The binder covered a largely helical surface of the target, a subtilisin inhibitor-like protein, where exposed hydrophobic side chains lay among charged ones and beside short stretches of strand and loop. It was a 123-residue nanobody that met this surface mainly through its framework and CDR3.

Target sequence: MPIRVALATAAVIATVVSAQAAKRLEVGQSGVLHTTALACPTLEGLQAVLKTAKADFDAGLAKAAAEGCKSYGKGMDIFVVEVPNAYVACIRPKGEKSCVWTTQDRVHAID

Starting binder sequence: EVQLVESGGGLVQPGGSLRLSCAASGFTISSFTVSWVRQAPGKGLEWIGRIKKGGTTGYNPSLESLVTISRDNSKNTLYLQMNSLRAEDTATYYCARQPDPERRRRGGGMGYWGQGTTVTVSS

The predicted pose of the binder on its target:
Amino acid sequence: MPIRVALATAAVIATVVSAQAAKRLEVGQSGVLHTTALACPTLEGLQAVLKTAKADFDAGLAKAAAEGCKSYGKGMDIFVVEVPNAYVACIRPKGEKSCVWTTQDRVHAID
Amino acid sequence: EVQLVESGGGLVQPGGSLRLSCAASGFTISSFTVSWVRQAPGKGLEWIGRIKKGGTTGYNPSLESLVTISRDNSKNTLYLQMNSLRAEDTATYYCARQPDPERRRRGGGMGYWGQGTTVTVSS
């Protein structure tokens, strides 16, 4: 029974696994904001802002002000503190002591 | 790929005028609703106004008499004209491509924003 057949199968599997392992953010990663990000002190605040802004952008900005949310500039260094799901993360901007909640699509992880 | 770059900020005297630009790349500016937003130091975000796909503008009522939004589609650029500037108009000014309310995804966060341009109104 030739052993040569198993080698080709392993290469295909490794390629598929690498593509499917495309990363979400993980706790402990360093990263940067690749676009200006709205971030909020609480997850509930972020979620309320996003829901409001989907229906009415200016109402969403007013809600963000009420929830204590701020804009954080593109290129800011951040550290990933909490990741409850694939969509949001609590990130700590460099020089700050607390993390703030934003959507993961704002962040490029460096590892 | 989607980028917005604001420019035209700087120091201006009270009573002065200033025109800000927002150059878009990676998308056609006339195909989206795009807004101007500002944030004064230590303050919350404030919506200034928007221009829709079809060119219709809408403004924050408190700013309507002081600002005009326009668009040059051949340059893929949005403009904000500000007049009669006062100290309270000191802020970082952003352009933002709004979330499309008809999209089925989670609104794409708060859309795509530029890095901002800073306007300082000081005597």

All structures and binding effects described here were predicted, and none was measured. A script chose the mutations and applied each set to the parent sequence, meaning the best design up to that point. Residues are numbered sequentially along each chain, without an antibody numbering scheme.

## Design 1: R103K/R105F/G111R

The predicted interaction of the R103K/R105F/G111R variant lost a great deal of strength against the starting sequence. In the binder's CDR3, R103 and R105 had made no steady contact, while the G111 backbone had hydrogen-bonded to target R106. The variant could not be placed reliably on the target, so its contacts offered no explanation.

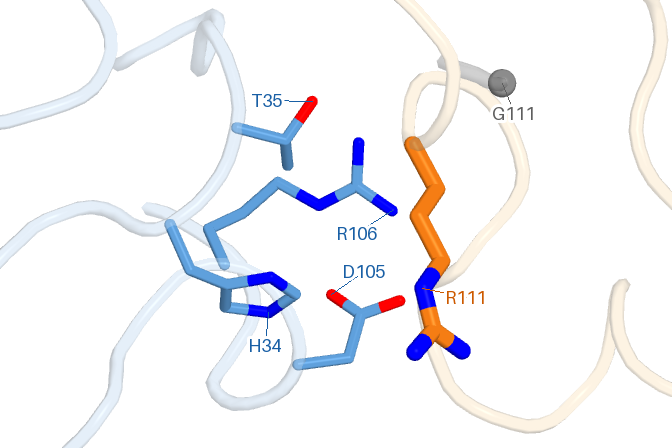
G111R overlaid on the parent's pose near target H34, T35, D105 and R106, with the old side chain gray, the new one orange and target residues blue. Dashes in these pictures mark polar contacts in a single prediction; the discussion ignores those that don't recur across predictions.

## Design 2: R103E/G108D

Under R103E/G108D, the computed affinity hardly moved, and the parent sequence was retained. Binder position 103 stayed free of steady contact. Replacing a glycine that only grazed the target, D108 formed a salt bridge with target R106 but sat near target D105, so attraction and repulsion may have cancelled.

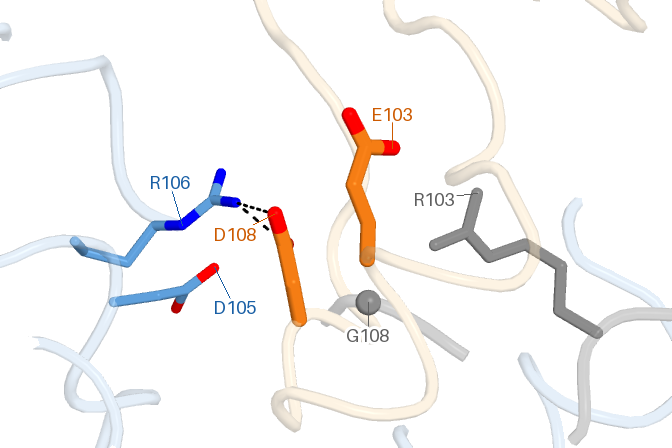
G108D and R103E with target D105 and R106.

## Design 3: G109I/G111E

For G109I/G111E, the predicted consequence for complex formation was a loss. Binder I109 reached target A53, F57, G60 and L61, where glycine had made little contact of any kind, but E111 lost the backbone hydrogen bond to target R106. The binder also shifted, breaking the hydrogen bond from its Y94 to target S71.

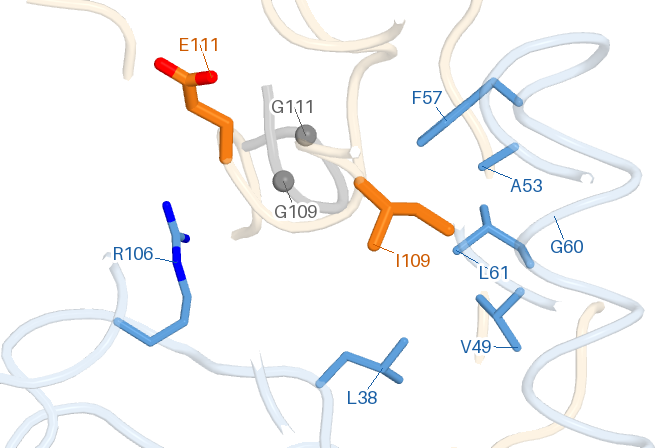
G109I/G111E with target A53, F57, L61 and R106, the old binder overlaid on the new pose.

## Design 4: T33E

With T33E, the binder was predicted to hold the target far more avidly, and this became the parent sequence. The CDR1 threonine had made no steady contact, whereas the longer glutamate lay against target D58 and hydrogen-bonded to its backbone. Binder R50 also gained a salt bridge to that aspartate, although the same bridge had appeared in design 2 without a net benefit. The glutamate's own contacts may have outweighed repulsion from target D56 and D58.

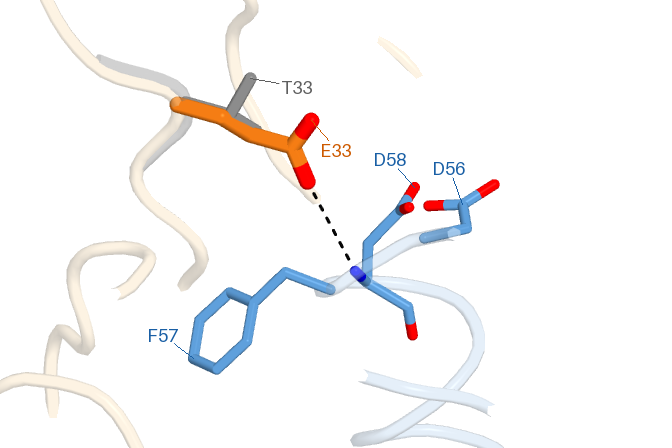
T33E with target D56, F57 and D58, the old binder overlaid on the new pose.

## Design 5: R50S/M110I

The takeaway for R50S/M110I was that modelled binding improved, and both mutations were carried forward. In CDR2, S50 replaced the arginine's salt bridge to target D58 with a hydrogen bond, and binder K52 took over the charge pairing. In CDR3, I110 kept methionine's contact with target L38 and exchanged target L50 for target R106. Neither mutation could be credited separately.

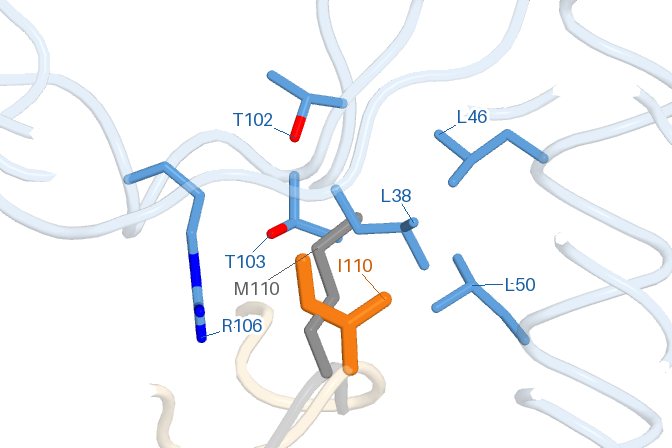
M110I with target L38, L50, T103 and R106.

## Design 6: E33I/Q98E/I110M

When E33I/Q98E/I110M was applied, predicted binding went down. Binder E33 had rested on target F57 in this parent, while I33 only brushed target D58. Binder E98 kept glutamine's packing on target F57, and M110 met target L38, V49 and L50. Weaker contact at position 33 was one plausible cause.

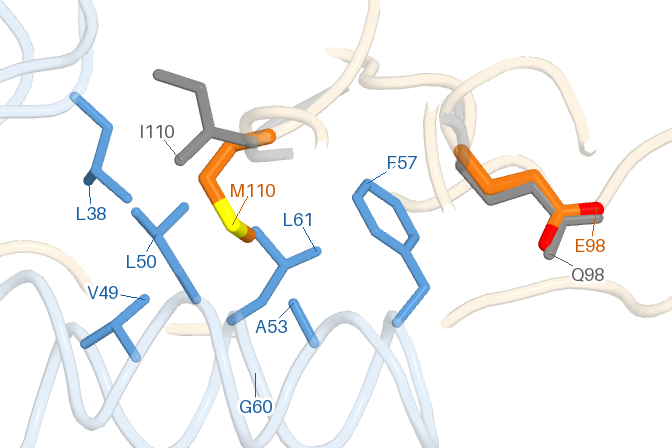
I110M and Q98E with target L38, V49, L50 and F57.

## Design 7: G111Q

The computed interaction of the G111Q variant was far weaker than that of the parent sequence. The backbone hydrogen bond to target R106 survived, but binder Q39 and Y94 lost their hydrogen bonds to target S71, and binder A96 left target F57. A side chain here apparently disturbed how the rest of the binder was seated.

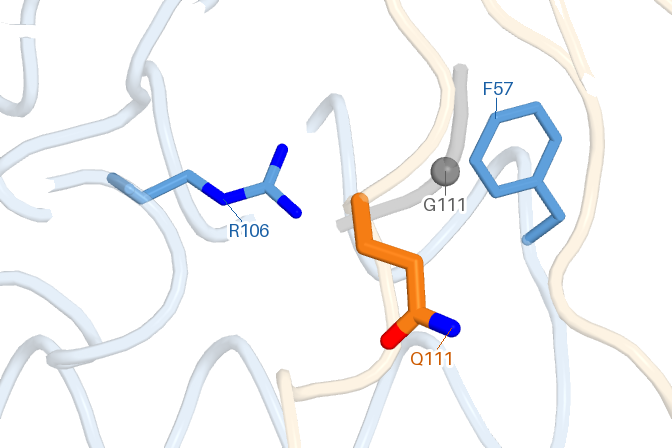
G111Q with target F57 and R106.

## Design 8: K52Y/R106L/I110F

Under K52Y/R106L/I110F, predicted affinity moved sharply downward. In the parent, binder K52 had paired with target D58, binder R106 had leaned on target Y87, and binder I110 had touched target L38 and R106. No dependable pose emerged for the variant, leaving it unclear which change mattered.

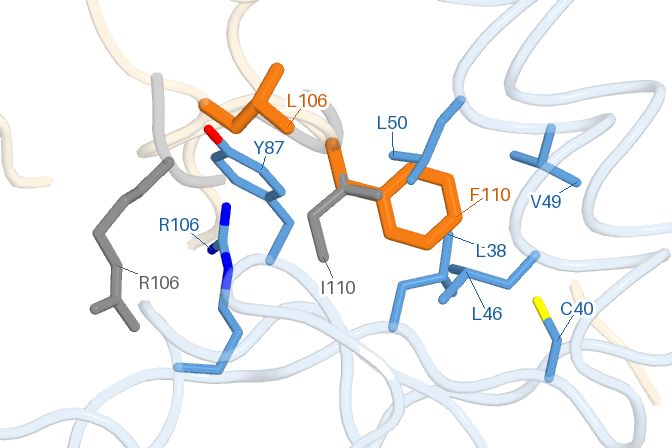
Binder mutations I110F and R106L with target L38, L50, Y87 and R106.

## Design 9: E33F

E33F brought a large predicted loss in complex formation. The ring lay against target D58, whereas the glutamate had rested on target F57, and the salt bridge from binder K52 to target D58 disappeared. A bulky nonpolar group probably suited this acidic patch poorly.

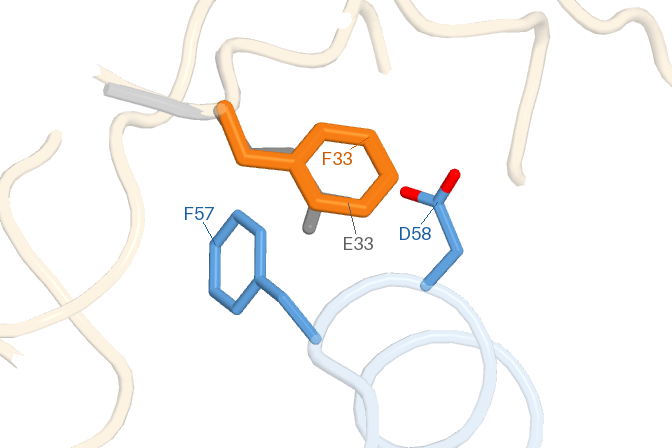
E33F with target F57 and D58.

## Design 10: R103E

With R103E, the binder was expected to bind far less avidly. The arginine had packed against target K54, while the glutamate paired with target R106 and came close to target D105. Repulsion from that aspartate may have contributed. This would fit design 2, where the same mutation, in a different background, made no steady contact and showed no net cost.

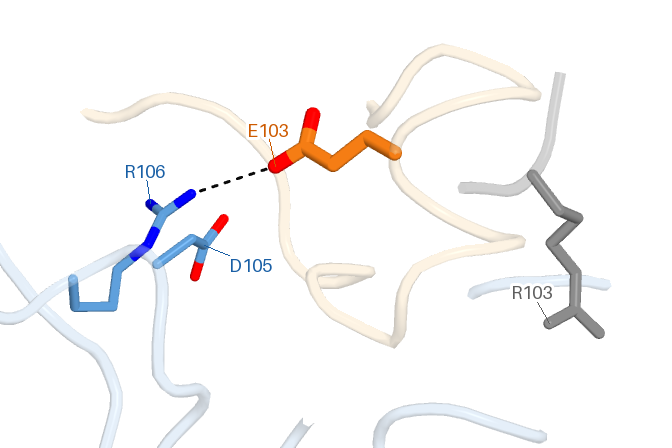
R103E with target D105 and R106, the old binder overlaid on the new pose.

## Design 11: S35D/S50A/G107P

The upshot of S35D/S50A/G107P was that predicted binding deteriorated. Both binder serines had hydrogen-bonded to target D58. Binder A50 lacked the hydroxyl to do so, and D35 put a like charge beside the aspartate while packing on target F57 and L61. Binder position 107 stayed marginal, and framework L45 lost its packing on target L38, C69 and K70.

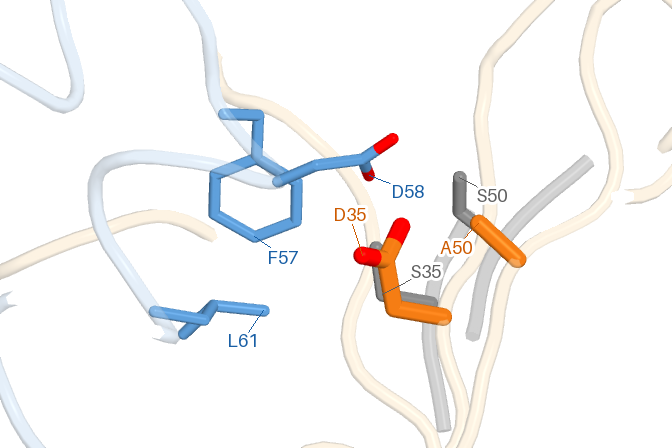
S35D and S50A with target F57, D58 and L61.

## Design 12: G111D

Once G111D was applied, computed binding fell steeply. The backbone still bonded to target R106, but the new carboxylate lay near target D105. Binder I110 lost target L38 and binder W113 lost target L61, suggesting that disturbed packing added to the charge repulsion.

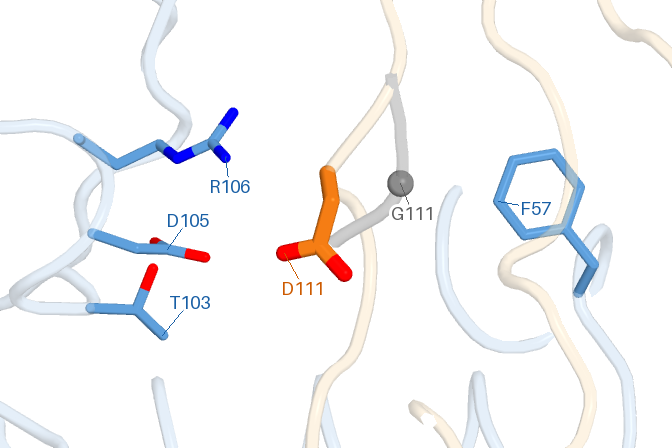
G111D with target F57, T103, D105 and R106.

## Design 13: R103Y

The modelled interaction of the R103Y variant kept roughly the strength of the parent sequence, which stayed in place. Tyrosine only grazed target K54, where arginine had packed. Neither that packing nor the positive charge seemed essential, which pointed to the added acid as the problem in design 10.

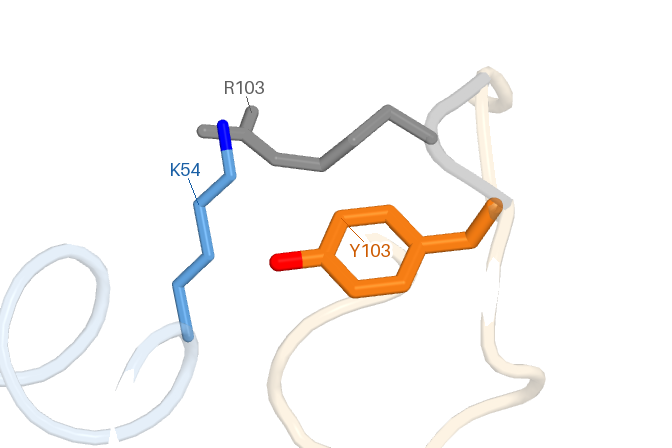
R103Y with target K54.

## Design 14: G108Q

Under G108Q, predicted affinity stayed about level, and the mutation was not kept. Glycine's backbone hydrogen bond to target D105 gave way to glutamine packing on target Y87, while binder R104 and R105 gained hydrogen bonds to target A55 and K54. The loop seemed to have traded contacts of similar worth.

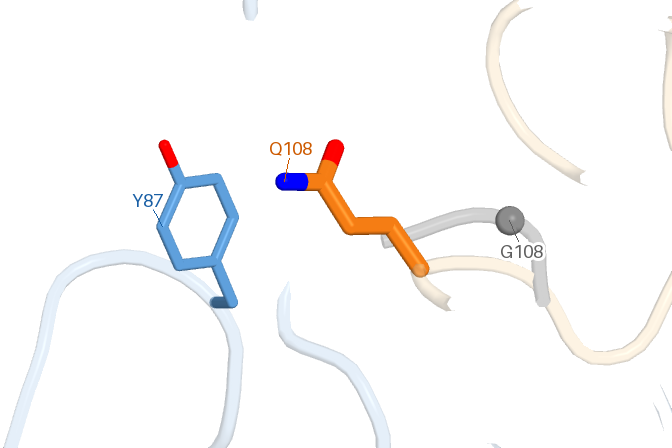
G108Q with target Y87, the old binder overlaid on the new pose.

## Design 15: S50I/Q98S/R105V

For S50I/Q98S/R105V, the computed effect on complex formation was a loss. Binder I50 pressed a nonpolar group against target D58 in place of serine's hydrogen bond, probably a poor exchange. Binder S98 still touched target F57, although binder E33 no longer did. Binder position 105 went from no steady contact to skimming target D105.

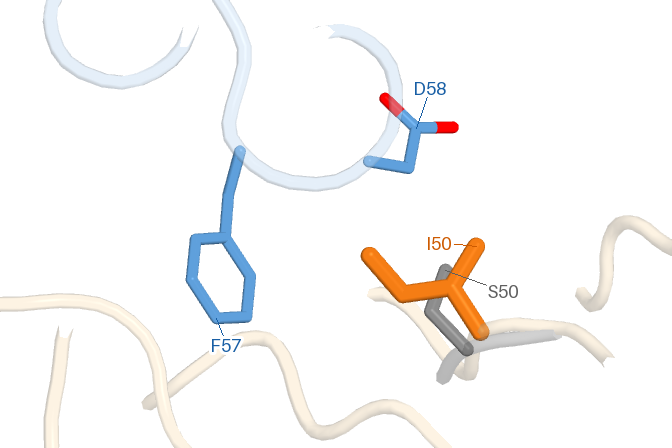
S50I with target F57 and D58.

## Design 16: R97K/R103Q/R105H

With R97K/R103Q/R105H, the binder was predicted to bind less avidly. Binder K97 grazed target F57 as arginine had, Q103 gave up target K54, and H105 came just within reach of target Y87. These small contact changes did not clearly explain the decline.

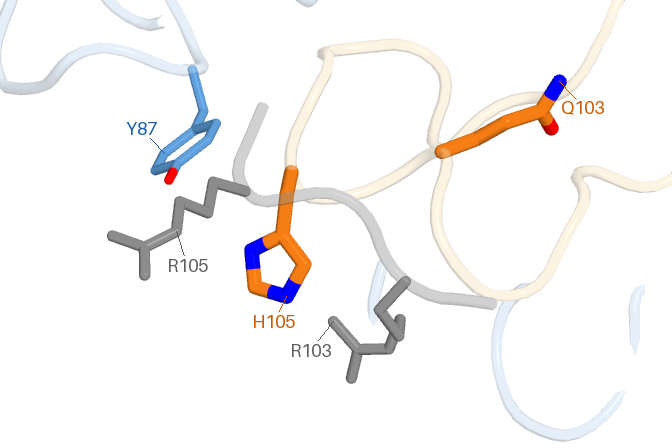
R103Q and R105H with target Y87, the old binder overlaid on the new pose.

## Design 17: R105G/R106S/I110M

The takeaway for R105G/R106S/I110M was that modelled binding deteriorated greatly. Binder position 105 remained out of contact, and S106 lost arginine's packing on target Y87. Binder M110 spread across target L38, L50, A53, F57 and L61, but the pose shifted and binder E33 left target F57. The broader hydrophobic contact evidently did not compensate.

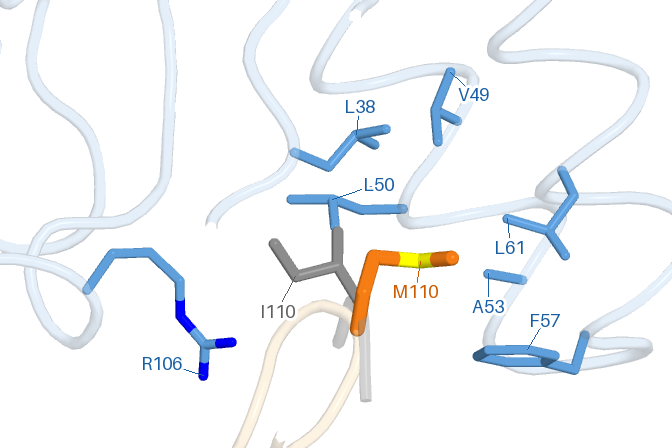
I110M with target L38, L50, A53, F57 and L61.

## Design 18: R103Q/G107R/I110Y

When R103Q/G107R/I110Y was applied, predicted binding dropped far. Binder Q103 lost target K54, and R107 lost even glycine's faint contacts. Binder Y110 kept isoleucine's packing partners and added target L50, along with hydrogen bonds to target T102, T103 and the L38 backbone. However, framework L45 and W113 both lost packing, so the large ring may have gained contacts at their expense.

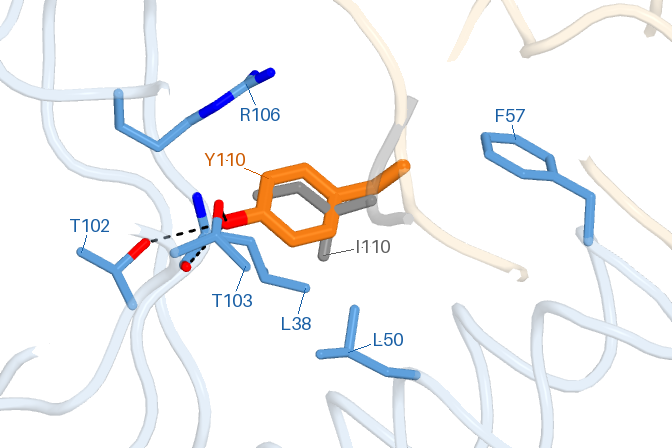
I110Y with target L38, L50, T102, T103 and R106.

## Design 19: Q98E/R104L/I110L

The predicted interaction of the Q98E/R104L/I110L variant gained strength over the parent sequence, and the mutations were kept. Binder E98 stayed on target F57, L104 packed on target K54 where arginine had made no steady contact, and L110 added target L50 and T103 to isoleucine's partners. New salt bridges joined binder K52 to target D56 and binder R103 to target D105, although binder E33 and L45 lost some packing. The leucines may have fitted better, but no mutation was tested alone.

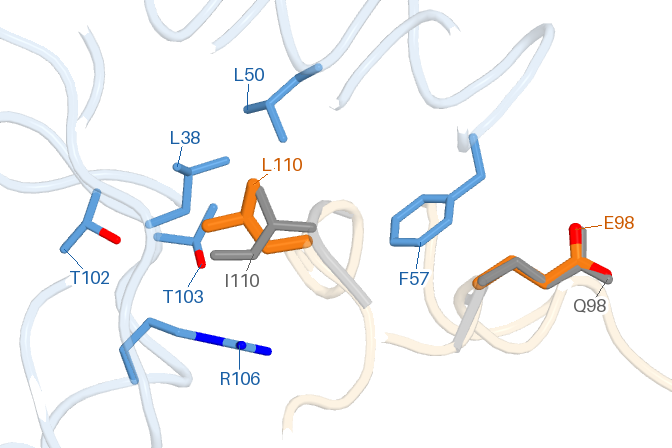
I110L and Q98E with target L38, L50, F57, T103 and R106.

## The best design

Design 19 was the best overall, with far stronger predicted binding than the starting sequence and a confidently modelled interface. It carried T33E/R50S/Q98E/R104L/M110L.

Final binder sequence: EVQLVESGGGLVQPGGSLRLSCAASGFTISSFEVSWVRQAPGKGLEWIGSIKKGGTTGYNPSLESLVTISRDNSKNTLYLQMNSLRAEDTATYYCAREPDPERLRRGGGLGYWGQGTTVTVSS

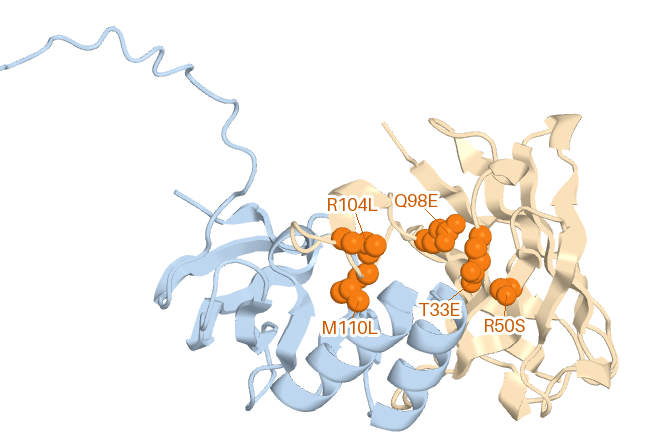
The whole final complex, with the target pale blue, the binder pale orange and side chains that differ from the start as orange spheres.

## What the target wanted

The predictions favored a binder that covered the target's hydrophobic L38, F57 and L61, here using V37, W47, A96, E98, P99, L110 and W113. Hydrogen bonds from binder Q39 and Y94 to target S71, and from the binder backbone to target T36, C69 and R106, bordered that packing. At binder position 110, leucine or isoleucine featured in the improved designs and aromatics in much poorer ones, always alongside other mutations.

Around target D56 and D58, the predictions favored polar binder residues: glutamate at 33, serines at 35 and 50, and lysine at 52. The glutamate showed that nearby like charges did not by themselves rule out a mutation. Every design that put a hydrophobic residue at 33, 50 or 52 fared worse.

In CDR3, the predictions favored glycine at 111, since every design replacing it declined, including the single mutants. Leucine at 104 belonged to the best combination, and tyrosine at 103 or glutamine at 108 was tolerated. Designs that removed binder R106 fared much worse, though that change was never isolated. The clearest things to avoid were a side chain at 111, a bulky hydrophobe at 33, and an acid at 103 lying near target D105.